Student: The target is a MazF family toxin from a Veillonellaceae toxin-antitoxin system.

Target sequence: MNNWEIWWANVKFEDCEQVECRPVLVVDQRISYILSFKITSHSARKRYFGEYEIVQWQAAGLEKPSVVRLSKRLELQESDFVGRMGSLSDSDIMAIRSLLSFYNIE

Starting binder: MSARERRERRRARELVRELARENPELAADLGRAFEAAFDVVDAGRGPTQEQLDEIRYAVALFFRANPGVSEEKLEALKEVYRFLKEEFRRR

The two are predicted to dock like this:
């Protein structure tokens, strides 16, 4: 597992015991958790705050145009990851790194 | 408009002008996002969260299209954004 990879992962809903297997973006492998972000296939929406529309989604292994939800971080364990889908292209990585660097100003 | 506000607005315009040499269309989008936020600050209000998000997105889209843009320029853009975020928090 490397940073900027897209994986199927089991993600808990915060307010309930339900678990959903869904695409996530791996961003940073820390000591006690793996910083990740949820990926969704929103197709007809205007840009939402904290969302990044992946341009080269097909090259990254996604089946549909997809967005990364940068407004809500996931702290996952290695055991939450099910299987690798692919990795982001450099241009999409640069855009996301820019956005994340701005969030640290908060 | 305060002296600090005028200085930061000039700095944003200068950065946008420099970026326009590489990608005029995306630089113009970023410039419009900055101008919208500074117009609100000039009117005595804080920019909205939506305006702040549009700036971050316009920067991200520029860097996506132009990966060779220096880290120095990104840091300078972040400093202008920091001023606007401070105005948002004060209001």
């Amino acid at each position: 597992m490397n940073n900027w990879e897209i994986w199927w992962a089991n993600v808990k809903f915060e307010d309930c015991e339900q678990v959903e297997c869904r695409p996530v973006l791996v961003v940073d492998q820390r000591i006690s958790y793996i910083l990740s972000f949820k990926i969704t296939s929103h197709s007809a929406r205007k840009r939402y705050f904290g969302e990044y529309e992946i341009v080269q989604w097909q090259a990254a292994g996604l089946e549909k145009p997809s967005v990364v939800r940068l407004s809500k971080r996931l702290e996952l364990q290695e055991s939450d990851f099910v299987g690798r889908m692919g990795s982001l292209s450099d241009s999409d990585i640069m855009a996301i790194r820019s956005l994340l660097s701005f969030y640290n100003i908060e | 408009m305060s002296a600090r506000e005028r200085r930061e607005r000039r700095r944003a315009r200068e950065l946008v002008r420099e970026l326009a040499r590489e990608n005029p269309e995306l630089a113009a989008d970023l410039g419009r996002a900055f101008e919208a936020a500074f117009d609100v600050v000039d009117a005595g209000r804080g920019p909205t969260q939506e305006q702040l998000d549009e700036i971050r997105y316009a920067v991200a889209l520029f860097f996506r299209a132009n990966p060779g843009v220096s880290e120095e320029k990104l840091e300078a853009l972040k400093e202008v954004y920091r001023f606007l975020k401070e105005e948002f928090r004060r209001r």

Tutor: Every structure and binding outcome here is computed rather than measured.

Student: With binder tyrosine 81 changed to serine, is binding tightened or loosened?

Tutor: Greatly loosened, by the look of the prediction. Tyr81, on helix 4, rests against target Phe102 and Ile105, and with serine no reliable complex emerges. Serine is probably too small and polar to cover that hydrophobic patch.

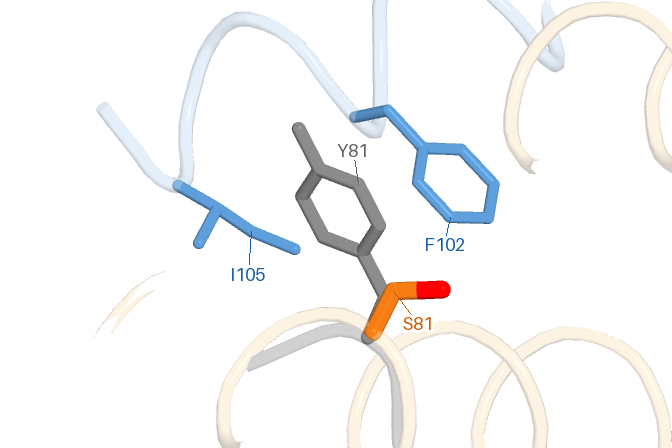
Binder tyrosine 81 to serine near target Phe102 and Ile105, with the old side chain gray, the new one orange and target residues blue. The close-ups each come from a single predicted structure, whose polar contacts are dashed; the description keeps to bonds found in a majority of the models.

Student: Will arginine 56 to tyrosine let the binder engage the target more strongly?

Tutor: No, far less strongly, as modelled. Arg56, on helix 3, lies against target Phe102 and Tyr103, while the tyrosine design cannot be placed with confidence. Despite its aromatic neighbours, this position may need a flexible, positive side chain.

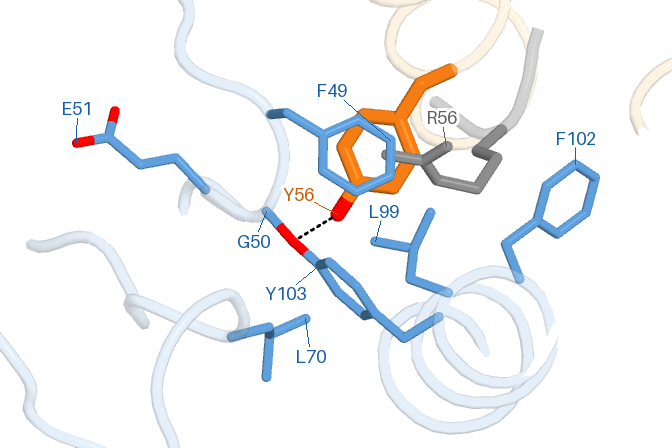
Binder arginine 56 to tyrosine, near target Phe102 and Tyr103.

Student: Is the effect on affinity of leucine 77 to phenylalanine plus lysine 85 to leucine positive, negative, or null?

Tutor: Positive in the prediction, making this the best design so far. Both sit on helix 4. Position 77 has no consistent target contact before or after, while 85 goes from none to grazing target Ile105. Binder Lys78 also gains a hydrogen bond to target Ser101. This design alone cannot tell us which edit helps.

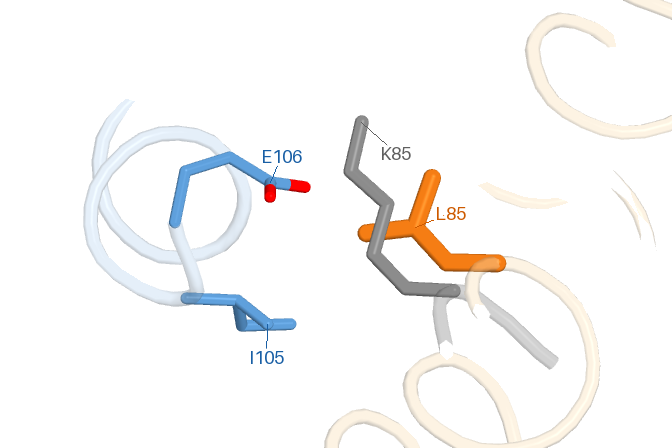
Binder lysine 85 to leucine, near target Ile105 and Glu106.

Student: Does the aspartate 53 to glutamate variant still hold onto the target as well as before?

Tutor: Yes, and it is predicted to hold even better, so the edit is kept. Asp53, on helix 3, touches target Tyr48 and Phe49. Glutamate keeps the Phe49 contact and adds a salt bridge to target Arg47 and a hydrogen bond to the target's Gly50 backbone. Its extra carbon plausibly supplies the reach.

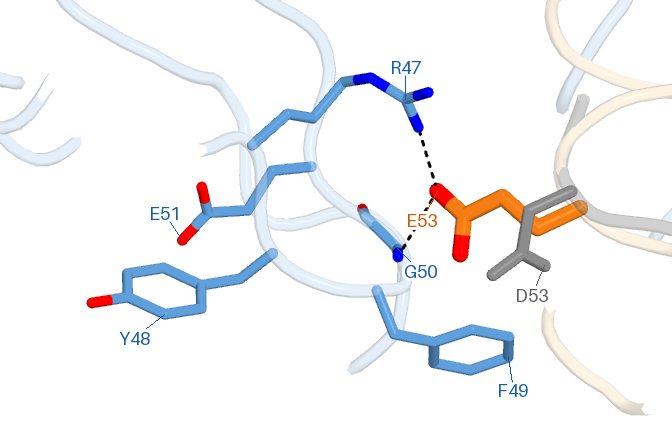
Binder aspartate 53 to glutamate, near target Arg47, Phe49 and Gly50.

Student: Does alanine 60 to proline bring stronger binding than the best design so far?

Tutor: No, predicted binding weakens sharply. Ala60 fits against target Ala95 and Leu99, and proline leaves no credible bound arrangement. Lacking a backbone amide hydrogen, it probably distorts helix 3 where that meets the target's helix.

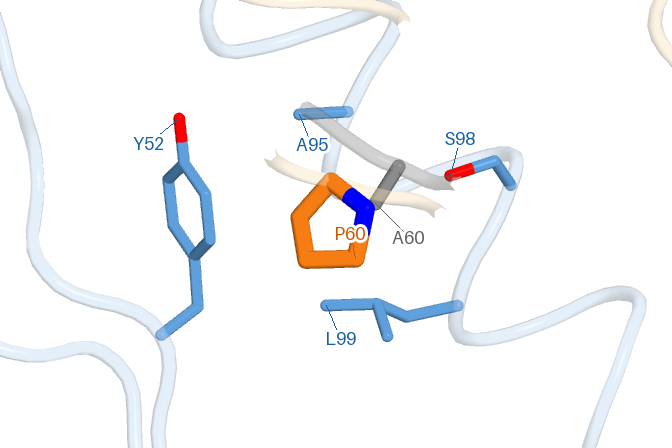
Binder alanine 60 to proline, near target Ala95 and Leu99.

Student: With arginine 56 changed to lysine, is binding tightened or loosened?

Tutor: Tightened, going by the prediction, and this becomes the best design so far. Lysine stays against target Phe102 and trades the target Tyr103 contact for a salt bridge with target Glu106. That pairing may outweigh two apparent costs: binder Glu53 loses its bridge to target Arg47 and sits near Glu106, another negative charge.

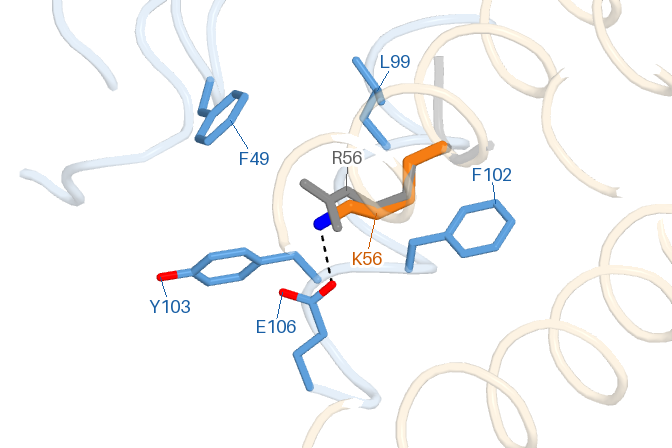
Binder arginine 56 to lysine, near target Phe102, Tyr103 and Glu106.

Student: Will tyrosine 57 to tryptophan let the binder engage more strongly?

Tutor: No, about as strongly in the model, so tyrosine stays. Tyr57, on helix 3, leans on target Arg47 and Tyr52, whereas tryptophan meets target Tyr48, Tyr52 and Leu99. Binder Phe63 picks up target Met94, but binder Tyr81 loses target Glu106. Either aromatic side chain seems to serve.

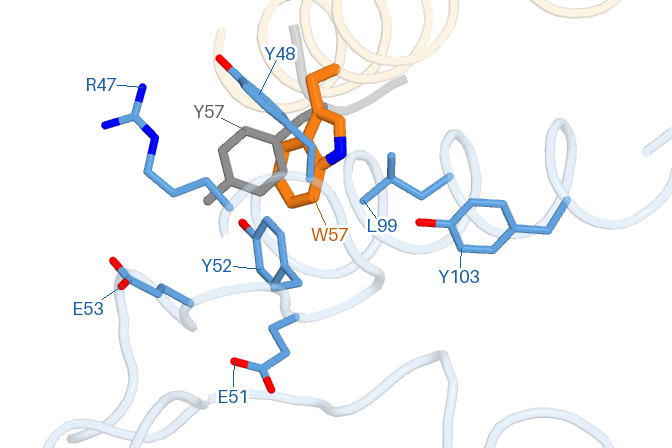
Binder tyrosine 57 to tryptophan, near target Arg47, Tyr48, Tyr52 and Leu99.

Student: Is the effect of glutamate 50 to aspartate positive, negative, or null?

Tutor: Null for predicted affinity, so it is not kept. Glu50, on helix 3, makes no lasting target contact. Aspartate touches target Phe49, and binder Tyr57 gains a hydrogen bond to the target's Glu51 backbone, but these additions bring no evident benefit.

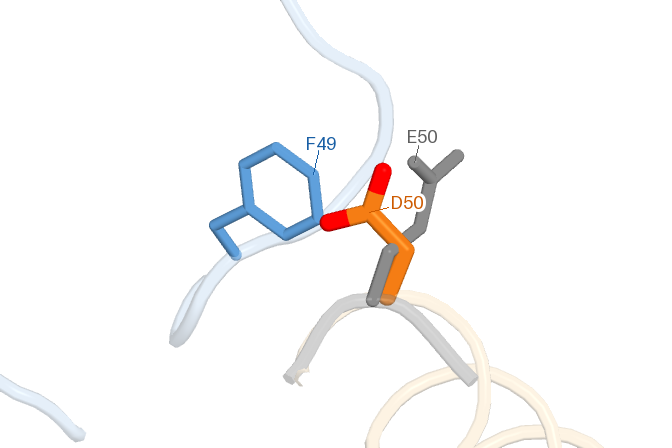
Binder glutamate 50 to aspartate, near target Phe49.

Student: With glutamate 53 changed to valine, does the binder still hold on as well?

Tutor: No, it is expected to hold on far less well. Binder Glu53 lies against target Phe49, and valine yields no dependable complex, despite removing the charge near target Glu106. Short, branched and nonpolar, it may suit neither the helix nor the polar groups of the target's loop.

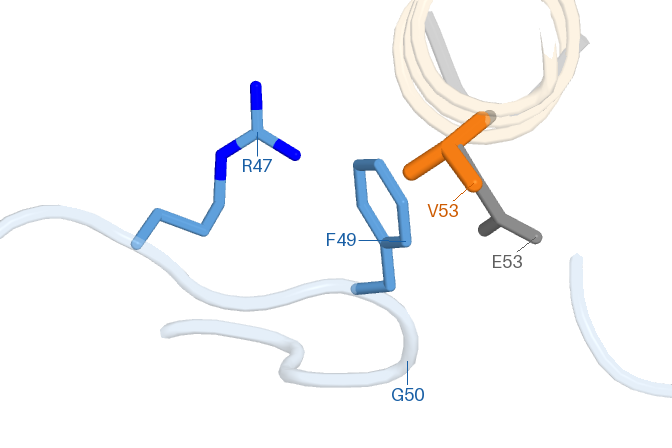
Binder glutamate 53 to valine, near target Arg47, Phe49 and Gly50.

Student: Does changing leucine 85 back to lysine bring stronger binding?

Tutor: No, computed binding weakens greatly. Both residues touch target Glu106, and lysine even forms a salt bridge with it. However, binder Tyr81 loses that same target residue, and binder Arg82 loses target Ile105. This reversal shows that Leu85 matters in this design, perhaps by keeping its neighbours seated.

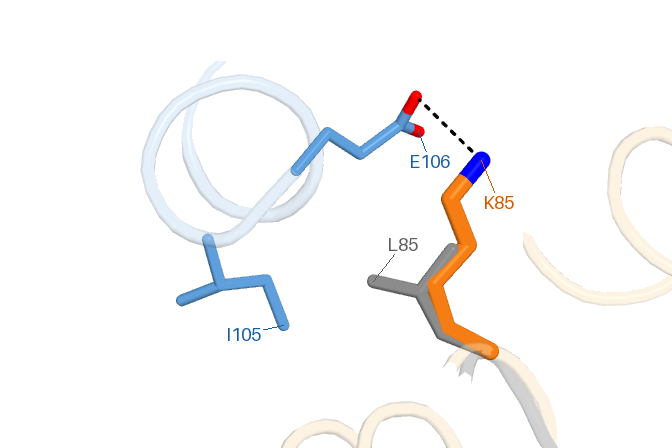
Binder leucine 85 to lysine, near target Ile105 and Glu106.

Student: With tyrosine 57 changed to glutamine, is binding tightened or loosened?

Tutor: Loosened, the model suggests. Glutamine keeps target Arg47 and hydrogen bonds to the target's Glu51 backbone, but gives up target Tyr52, which also loses its hydrogen bond with binder Arg64. Binder Glu53 gains a hydrogen bond to target Tyr103 and escapes target Glu106, apparently too little compensation.

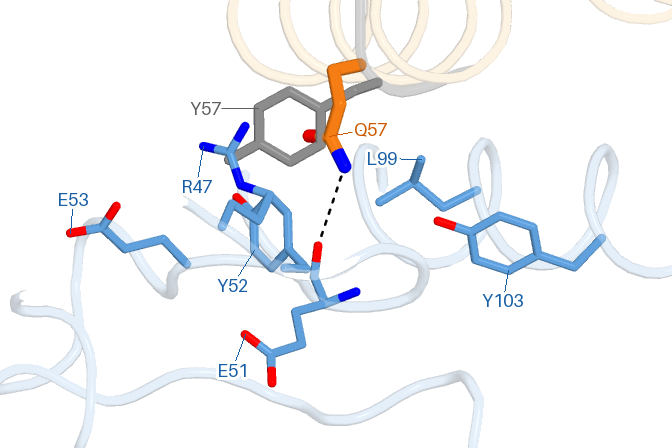
Binder tyrosine 57 to glutamine, near target Arg47, Glu51 and Tyr52.

Student: Will lysine 78 to methionine let the binder engage more strongly?

Tutor: No, about as strongly by prediction, so lysine stays. From helix 4, both lie along target Ser101, Phe102 and Ile105. Methionine drops the Ser101 hydrogen bond, and binder Tyr81 loses target Glu106. The long side chain's packing seems to matter more than its charged tip.

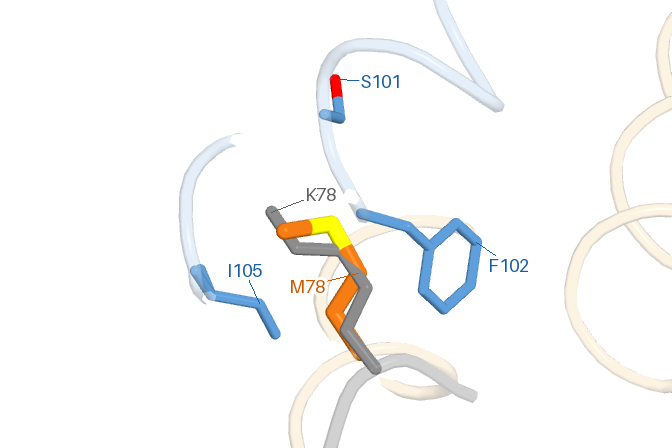
Binder lysine 78 to methionine, near target Ser101, Phe102 and Ile105.

Student: Is the effect of tyrosine 57 to asparagine positive, negative, or null?

Tutor: Strongly negative for predicted affinity. Where tyrosine spans target Arg47 and Tyr52, asparagine gives no trustworthy docking. It is shorter than glutamine and less comfortable in helices, which may explain the larger loss.

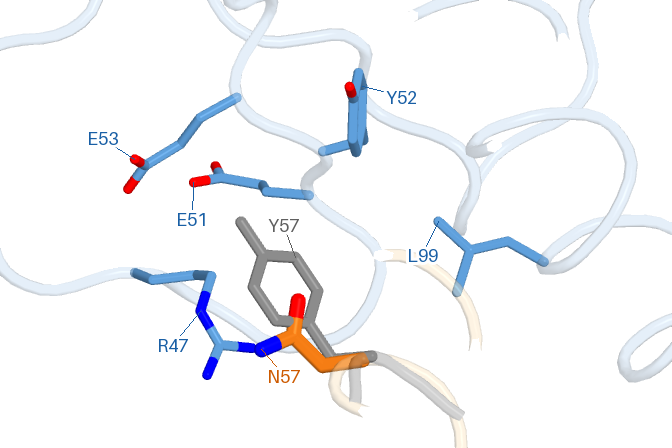
Binder tyrosine 57 to asparagine, near target Arg47 and Tyr52.

Student: Does the arginine 64 to tryptophan variant hold on as well as before?

Tutor: No, far less well in the model. Arg64, on helix 3, hydrogen bonds to target Tyr52 and contacts target Val55, Ser91 and Ala95. Tryptophan keeps those three and hydrogen bonds to target Ser91 and Asp92. But the Tyr52 bond goes, and binder Tyr81 loses target Glu106. The missing bond or positive charge may be the main cost.

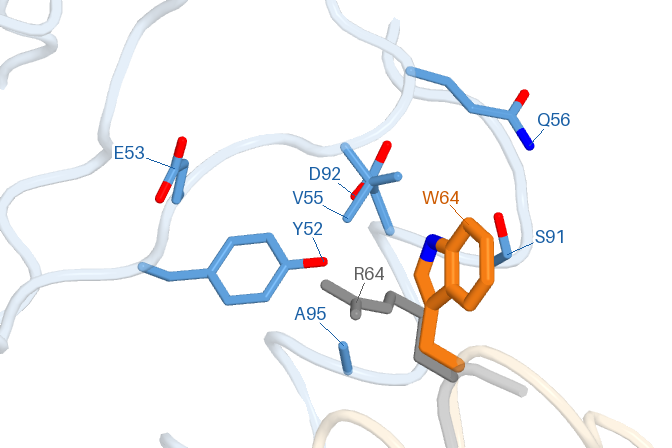
Binder arginine 64 to tryptophan, near target Tyr52, Ser91 and Asp92.

Student: Does arginine 64 to lysine bring stronger binding than the best design so far?

Tutor: No, predicted binding falls steeply, with no convincing placement on the target. Charge alone therefore seems insufficient. Arginine's longer reach and broad guanidinium group may be needed to meet target Tyr52.

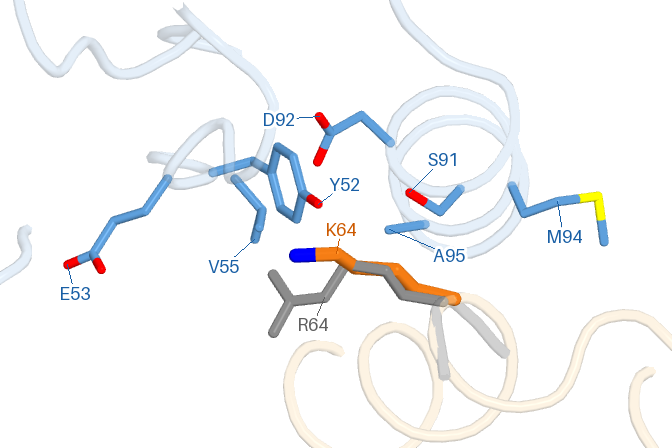
Binder arginine 64 to lysine, near target Tyr52, Val55 and Ser91.

Student: With binder glutamate 53 to leucine and leucine 61 to valine together, is binding tightened or loosened?

Tutor: Much loosened, as predicted, and the bound arrangement becomes uncertain. Beforehand, binder Glu53 touches target Phe49, while Leu61, also on helix 3, has no regular target contact. The result echoes valine at 53, but the two edits' effects cannot be separated.

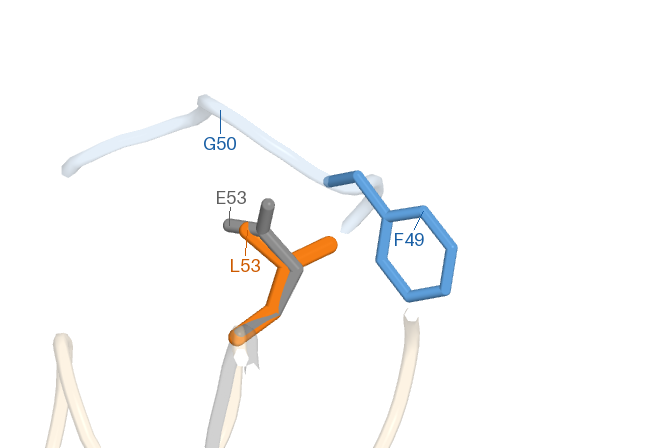
Binder glutamate 53 to leucine, near target Phe49 and Gly50.

Student: Will tyrosine 57 to aspartate plus arginine 64 to tryptophan let the binder engage more strongly?

Tutor: No, less strongly, as computed. Asp57 forms a salt bridge with target Arg47, Trp64 hydrogen bonds to target Ser91 and Asp92, and binder Phe63 and Pro67 reach target Met94. Yet both edited positions lose target Tyr52. The drop is milder than with Trp64 alone, so aspartate may partly compensate here.

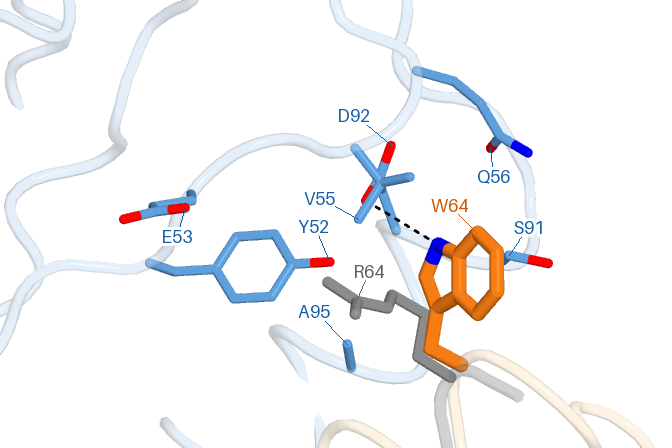
Binder arginine 64 to tryptophan in the paired design, near target Tyr52, Ser91 and Asp92.

Student: Which design is best overall?

Tutor: The one combining aspartate 53 to glutamate, arginine 56 to lysine, leucine 77 to phenylalanine and lysine 85 to leucine. It is predicted to bind far better than the start, with a confidently modelled interface.

Final binder: MSARERRERRRARELVRELARENPELAADLGRAFEAAFDVVDAGRGPTQEQLEEIKYAVALFFRANPGVSEEKLEAFKEVYRFLLEEFRRR

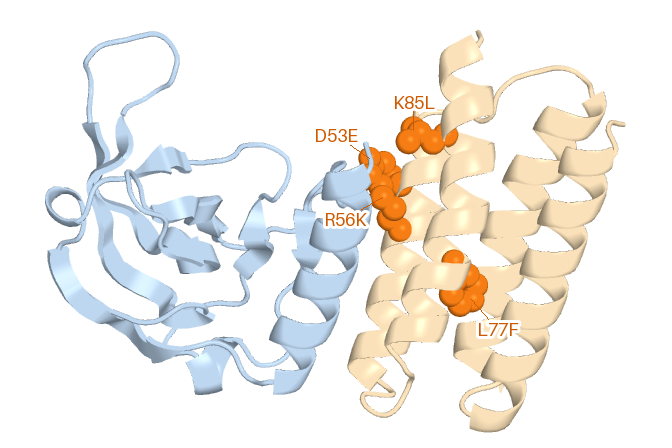
The final complex, with the target pale blue, the binder pale orange and side chains that differ from the start as orange spheres.

Student: What does this target want from a binder?

Tutor: The predictions favor covering target Phe102 and Ile105, using binder Val59, Leu74, Arg82, an aromatic Tyr81, and a long side chain at 78, either lysine or methionine. Beside target Glu106, they prefer lysine at binder position 56 but leucine at 85.

Along binder helix 3, they favor glutamate at 53 against target Phe49, an aromatic ring at 57 and arginine at 64 to hold target Tyr52, and helix-friendly alanine at 60 against target Ala95 and Leu99.

They disfavor serine at binder position 81, tyrosine at 56, proline at 60, nonpolar residues such as valine at 53, amides at 57, and lysine or tryptophan at 64. They also caution against gaining a salt bridge or hydrogen bond at the expense of the surrounding packing.